# Side-chain edits in a minibinder against an Elstera Calx-beta domain-containing protein

The starting design was a 65-residue minibinder that laid two helices across the strands and adjoining loops of its target, a Calx-beta domain-containing protein from Elstera.

Target sequence: MSETVSIDVNGTVALRGGTNVTAQLSFDDASGSQVSFSGTLSGGSDPDFSSSMFEGNFFVPAAQLGAAKFALTFKNVPGEDSQVTVTFTNPTTGQALGTVTQGVSFNNFSNASGSGSFTLAS

Starting design: SRRSALIRYARRALRFYTRWLDRFRELYAEQRRSGASDAALRRARRRVQYYAYQRQQVLRFLRSQ

Helix 1 supplied most of the interface, setting aromatic side chains against target Met53 and Asn10 and arginines against acidic target residues. Helix 2 contributed Arg47 and Tyr51. All structures and binding effects described here were computed, not measured, and may be mistaken. Each variant was compared with the parent sequence, the best design up to that point. Edited positions always belong to the binder.

## 1. Positions 9 and 24

This variant had arginine in place of Tyr9, which lay against target Met53, and tyrosine in place of Phe24, which touched target Ser26. The predicted result was that binding deteriorated sharply. No reliable pose emerged, perhaps because both edits made packing surfaces more polar.

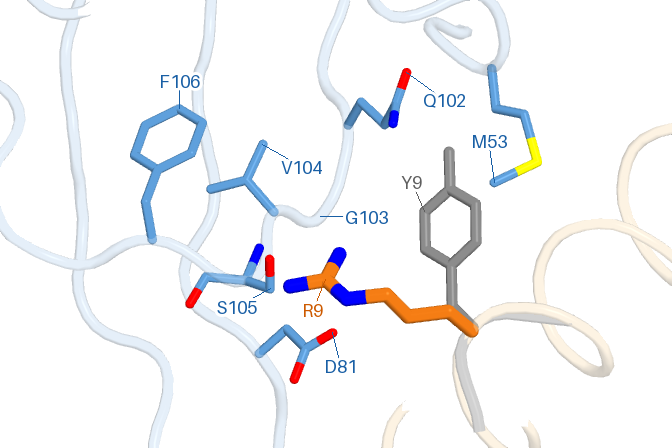
Arginine in place of Tyr9 near target Met53 and Asp81, overlaid on the parent pose, with the old side chain gray, the new one orange and target residues blue. The close-ups each come from a single predicted structure, whose polar contacts are dashed; the text counts only contacts that most of the models share.

## 2. Positions 12, 17 and 23

Lysine stood in place of Arg12, phenylalanine in place of Tyr17 and glutamine in place of Arg23. The arginines had formed salt bridges, Arg12 with target Asp81 and Arg23 with target Asp8 and Asp28; Tyr17 had touched target Met53 and hydrogen-bonded to target Ser52. Relative to the parent sequence, the edits seemed to disfavor complex formation in the model. Placement became uncertain, plausibly because glutamine lacks the charge for a salt bridge.

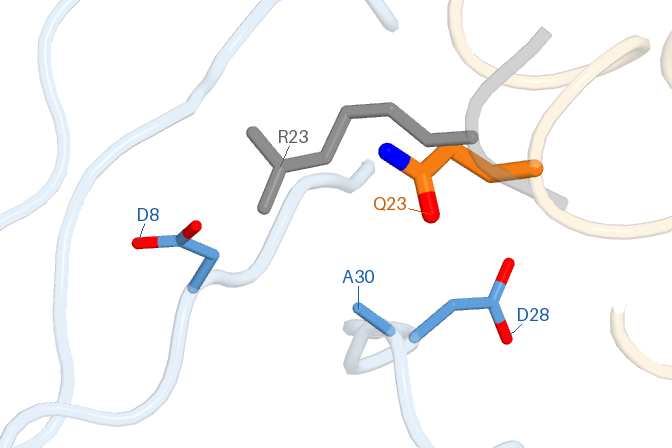
Glutamine in place of Arg23, with target Asp8, Asp28 and Ala30.

## 3. Positions 43 and 47

Valine was put in place of Arg43, which grazed target Ser122, and glutamate in place of Arg47, which touched target Ser26, Gly32 and Gln34 and hydrogen-bonded to the Gly32 backbone. The expectation was that binding weakened greatly. The complex was not confidently modelled, and a carboxylate facing this acidic surface may have been repelled.

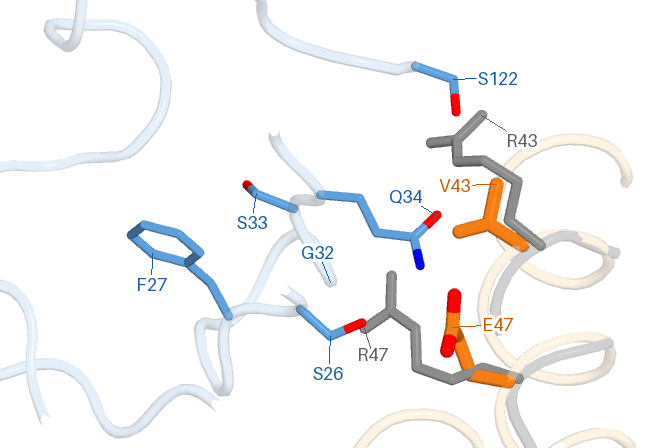
Glutamate in place of Arg47 and valine in place of Arg43, overlaid on the parent pose near target Gly32, Gln34 and Ser122.

## 4. Positions 13, 16 and 43

The edits were lysine in place of Ala13, tryptophan in place of Phe16 and alanine in place of Arg43. Ala13 had touched target Met53, Phe16 had covered target Asn10, Met53 and Glu55, and Arg43 had brushed target Ser122. The variant was predicted to bind far worse. It found no dependable pose, possibly because two larger side chains crowded the methionine.

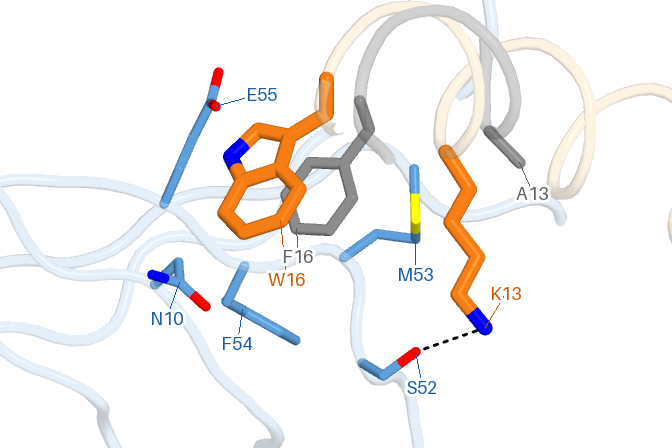
Tryptophan in place of Phe16 and lysine in place of Ala13, with target Asn10, Met53 and Glu55.

## 5. Positions 39 and 56

Glutamate was introduced in place of both Ala39 and Gln56, helix 2 residues without steady target contacts. Taken together, the edits appeared to favor predicted binding, and this variant became the parent sequence. Neither glutamate engaged the target, and binder Arg23 stopped packing against target Asp28 while retaining its salt bridges. The contacts did not explain the gain, although the added acids may have stabilized an arginine-rich binder.

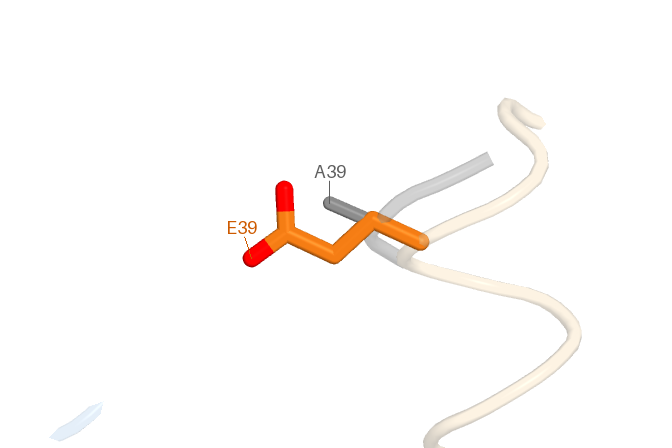
Glutamate in place of Ala39, with no target residue close enough to be drawn.

## 6. Positions 23 and 49

This variant carried lysine in place of Arg23, the partner of target Asp8 and Asp28, and glutamate in place of Gln49, which had no steady contact. Its predicted affinity probably stayed level with that of the parent sequence, which was retained. Glu49 made no steady contact either. Lys23 packed and paired with Asp8 alone, suggesting that the bridge to Asp28 was dispensable.

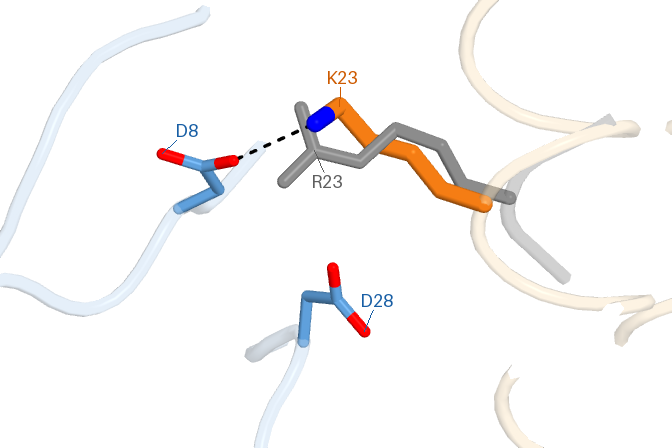
Lysine in place of Arg23, with target Asp8 and Asp28.

## 7. Positions 13 and 23

Isoleucine stood in place of Ala13, beside target Met53, and glutamine in place of Arg23, which bridged target Asp8 and Asp28. The computed outcome was a large deterioration in binding. No convincing pose remained; branched bulk at 13, lost charge at 23, or both could have been responsible.

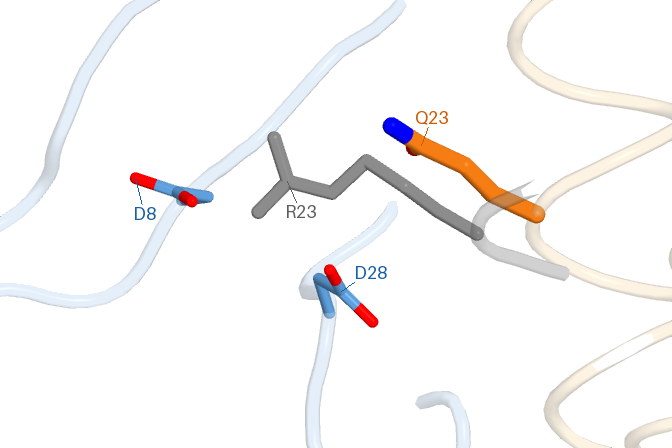
Glutamine in place of Arg23, with target Asp8 and Asp28.

## 8. Positions 17 and 24

Valine was put in place of Tyr17, which rested on target Met53, and isoleucine in place of Phe24, now only skimming target Asn10 and Ser26. Against the parent sequence, the pair seemed to strongly disfavor modelled complex formation. The binder could not be placed reliably, perhaps because these β-branched residues suit helices less well and offer less surface than rings.

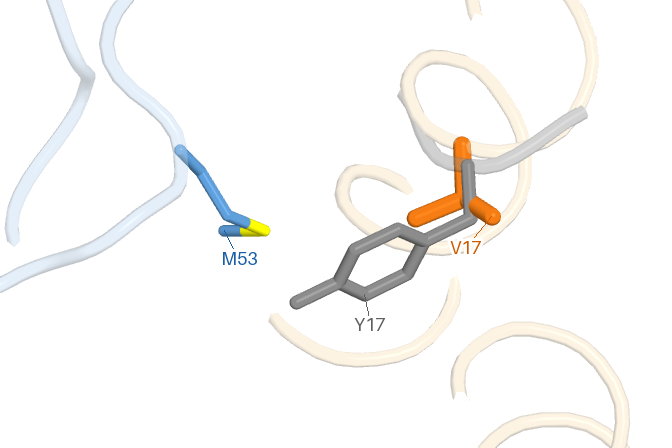
Valine in place of Tyr17, overlaid on the parent pose beside target Met53.

## 9. Positions 24 and 47

The edits were leucine in place of Phe24, which grazed target Asn10 and Ser26, and phenylalanine in place of Arg47, which touched target Gln34 and hydrogen-bonded to the backbone of target Gly32. Binding was expected to weaken severely. With no trustworthy pose, one could only infer that leucine filled its site poorly or that a rigid ring fitted badly at 47.

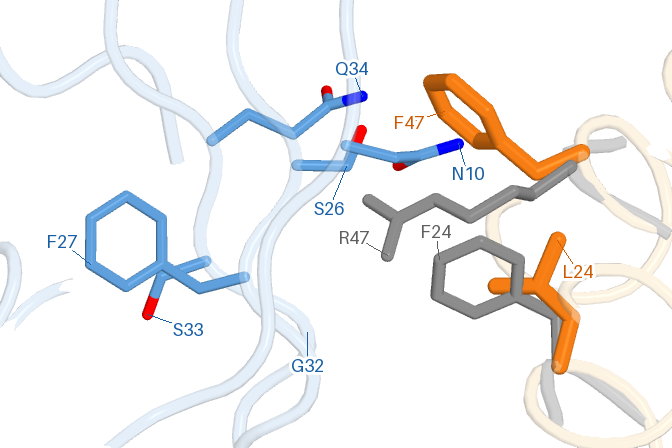
Phenylalanine in place of Arg47 and leucine in place of Phe24, overlaid on the parent pose near target Asn10, Ser26, Gly32 and Gln34.

## 10. Positions 21, 23 and 47

This variant had valine in place of Leu21, lysine in place of Arg23 and leucine in place of Arg47. Leu21 had lacked steady contacts, Arg23 had bridged target Asp8 and Asp28, and Arg47 had engaged target Gly32 and Gln34. The variant was predicted to bind far better and became the parent sequence.

The pose shifted. Leu47 lay against target Gly32, Lys23 paired with target Asp8, and Val21 made no steady contact. Binder Trp20 gained target Ala30, Phe24 gained target Asp29, and Leu27 moved from target Ala30 to Ser31, while binder Arg8 lost a salt bridge to target Asp81. A compact leucine against glycine, which has no side chain, may have let the helices settle onto this loop. Lysine had appeared in a neutral variant, pointing toward positions 47 or 21, but no edit was isolated.

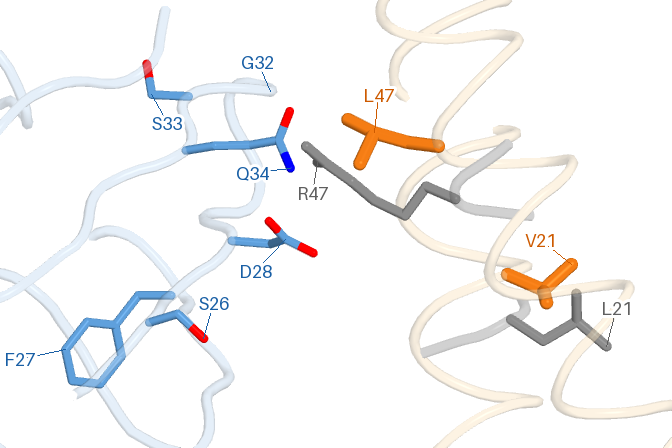
Leucine in place of Arg47 and valine in place of Leu21, with target Ser26, Asp28, Gly32 and Gln34.

## 11. Positions 16, 27 and 51

Methionine stood in place of Phe16, phenylalanine in place of Leu27 and aspartate in place of Tyr51. Phe16 had covered target Asn10, Met53 and Glu55, Leu27 had touched target Ser31, and Tyr51 had hydrogen-bonded to target Asn10 and Asp28. As a set, the edits appeared to disfavor predicted binding strongly. The pose became unreliable; aspartate cannot donate tyrosine's hydrogen bond and might repel Asp28.

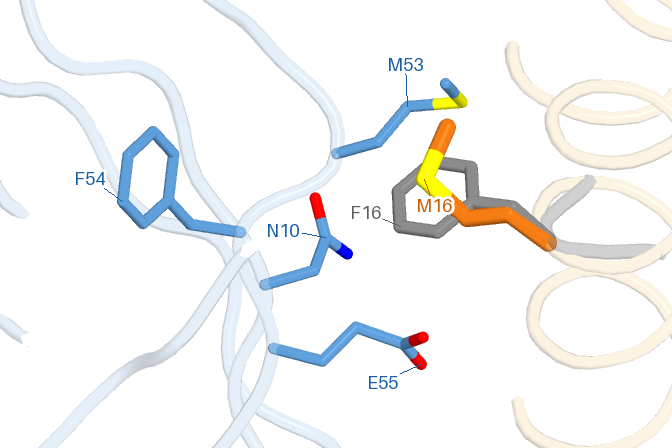
Methionine in place of Phe16, overlaid on the parent pose near target Asn10, Met53 and Glu55.

## 12. Positions 16 and 24

Asparagine was put in place of Phe16, over target Asn10, Met53 and Glu55, and arginine in place of Phe24, against target Asp29. Computed affinity probably sank far below that of the parent sequence. No firm placement was found, suggesting that a potential salt bridge could not replace two packing rings.

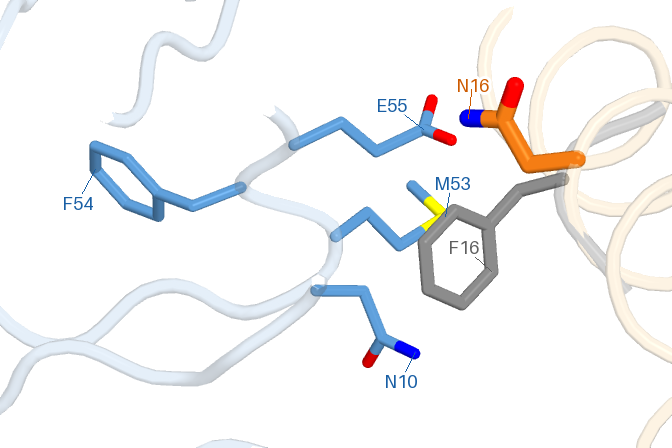
Asparagine in place of Phe16, overlaid on the parent pose near target Asn10, Met53 and Glu55.

## 13. Positions 12, 13 and 23

The edits were lysine in place of Arg12, valine in place of Ala13 and histidine in place of Lys23. Arg12 had grazed target Met53, Asp81 and Gly103, Ala13 had touched Met53, and Lys23 had paired with target Asp8. In the prediction, binding deteriorated heavily. The pose was uncertain; valine may have crowded Met53, and mostly uncharged histidine would pair poorly with aspartate.

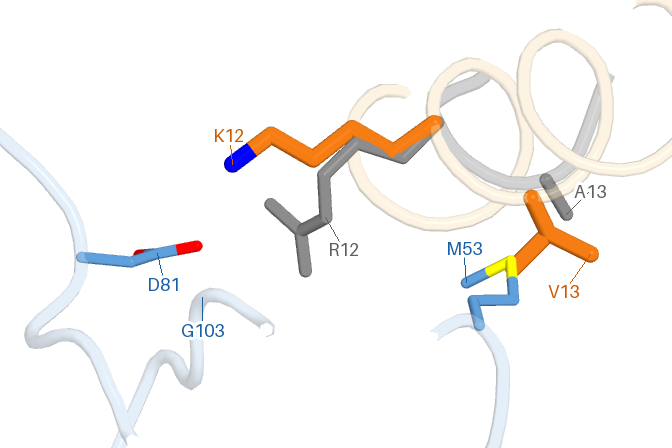
Lysine in place of Arg12 and valine in place of Ala13, overlaid on the parent pose near target Met53, Asp81 and Gly103.

## 14. Positions 12, 32 and 56

This variant carried glutamate in place of Arg12, leucine in place of Arg32 and aspartate in place of Glu56. Only Arg12 had met the target, lightly, at Met53, Asp81 and Gly103. Relative to the parent sequence, the edits seemed to greatly disfavor predicted complex formation. None of the new residues held a steady contact. Repulsion between Glu12 and target Asp81 was one possible cause, and aspartate's poor helix propensity another.

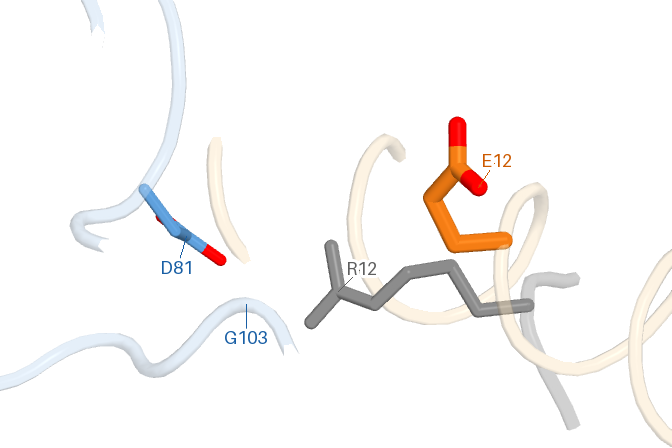
Glutamate in place of Arg12, with target Asp81 and Gly103.

## 15. Positions 23, 31 and 47

Tyrosine stood in place of Lys23, alanine in place of Gln31 and tryptophan in place of Leu47. The old residues had, respectively, bridged target Asp8, brushed target Ser31 and packed against target Gly32. The expected effect was much weaker binding. No credible pose resulted, consistent with lost charge at 23 or excess bulk at 47.

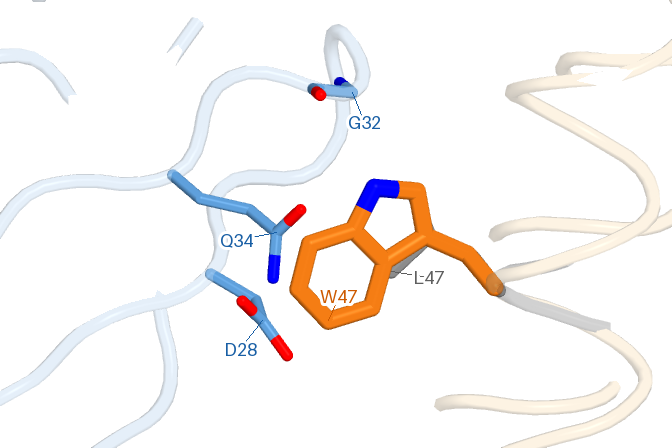
Tryptophan in place of Leu47, overlaid on the parent pose near target Asp28, Gly32 and Gln34.

## 16. Positions 9, 12 and 27

Valine was put in place of Tyr9, tyrosine in place of Arg12 and alanine in place of Leu27. Tyr9 had rested on target Met53, Arg12 had skimmed target Met53, Asp81 and Gly103, and Leu27 had touched target Ser31. The variant bound far worse in the model. Its placement was doubtful, perhaps because shorter side chains removed packing at both ends of the interface.

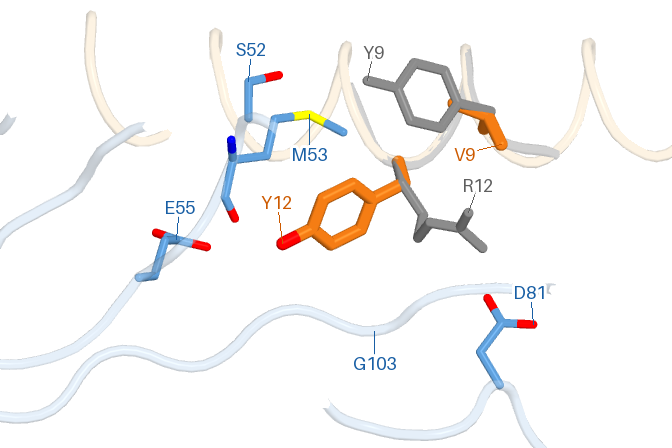
Tyrosine in place of Arg12 and valine in place of Tyr9, overlaid on the parent pose near target Met53, Asp81 and Gly103.

## 17. Positions 19 and 24

The edits were glutamine in place of Arg19, which formed a salt bridge with target Glu55, and tyrosine in place of Phe24, which touched target Asp29. Together they appeared highly unfavorable to predicted binding. The complex lacked a reliable pose; glutamine removed the charge, and the added hydroxyl may have fitted poorly against the loop.

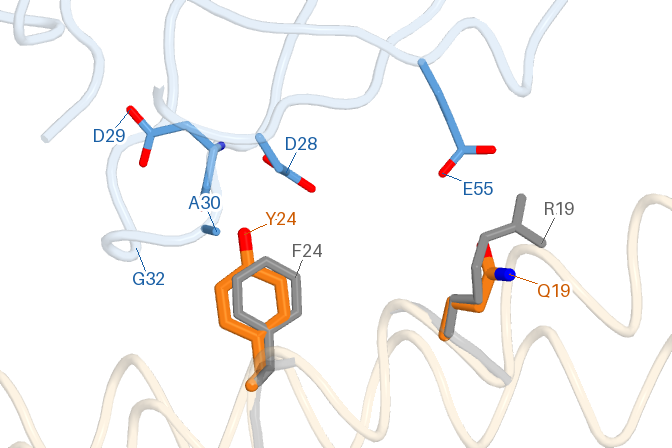
Tyrosine in place of Phe24 and glutamine in place of Arg19, overlaid on the parent pose near target Asp29, Ala30 and Glu55.

## 18. Positions 12, 16 and 19

This variant had tyrosine in place of Arg12, asparagine in place of Phe16 and histidine in place of Arg19. Arg12 had grazed target Met53, Asp81 and Gly103, Phe16 had covered target Asn10, Met53 and Glu55, and Arg19 had paired with Glu55. Predicted affinity probably fell well below that of the parent sequence. No secure pose was obtained, plausibly because both the ring and the charge beside Glu55 were gone.

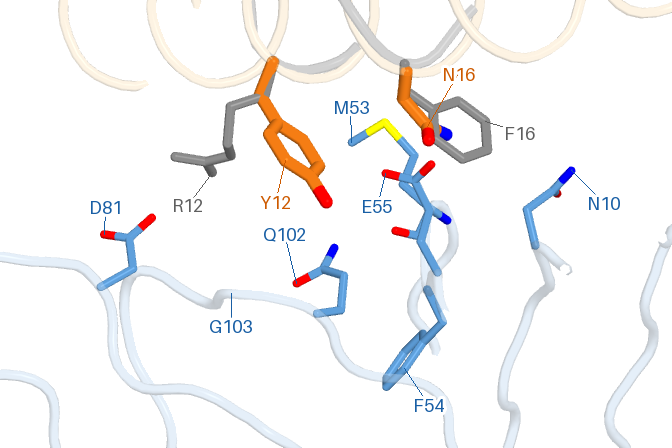
Asparagine in place of Phe16 and tyrosine in place of Arg12, overlaid on the parent pose near target Asn10, Met53, Glu55 and Asp81.

## What the target wanted from a binder

The best design was variant 10, which combined Glu39 and Glu56 with Val21, Lys23 and Leu47. Its interface was confidently modelled, and it was predicted to bind far better than the start.

Final design: SRRSALIRYARRALRFYTRWVDKFRELYAEQRRSGASDEALRRARRLVQYYAYQREQVLRFLRSQ

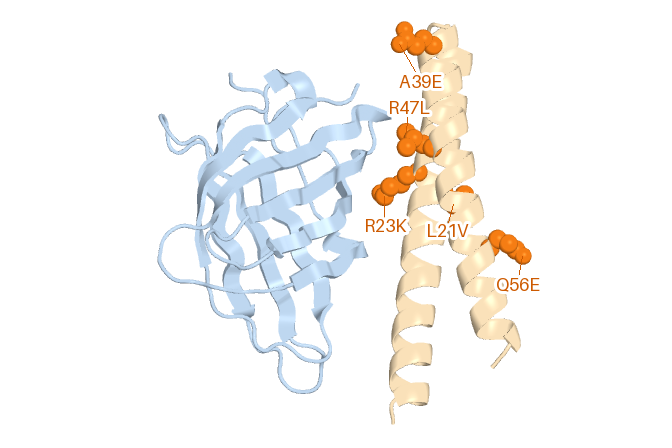
The final complex, with the target pale blue, the binder pale orange and side chains differing from the start as orange spheres.

The predictions favored aromatic packing around a small residue: binder Tyr9, Ala13 and Phe16 against target Met53. The unedited Trp20 covered target Asp8, Val9, Asn10 and Ala30 and hydrogen-bonded to target Glu55, while binder Tyr51 hydrogen-bonded to target Asn10 and Asp28. Positive charge was favored at binder position 19, opposite target Glu55, and at 23, where lysine or arginine met target Asp8. Along the target stretch from Asp29 to Gly32, the preferred binder residues were Phe24, Leu27 and Leu47.

Since edits always came in groups, individual preferences remained inferences. The predictions argued against enlarging Ala13, replacing Phe16 or Phe24, shortening Tyr9 or Tyr17, neutralizing positions 19 or 23, introducing acids at 12, 47 or 51, and placing an aromatic ring at 47.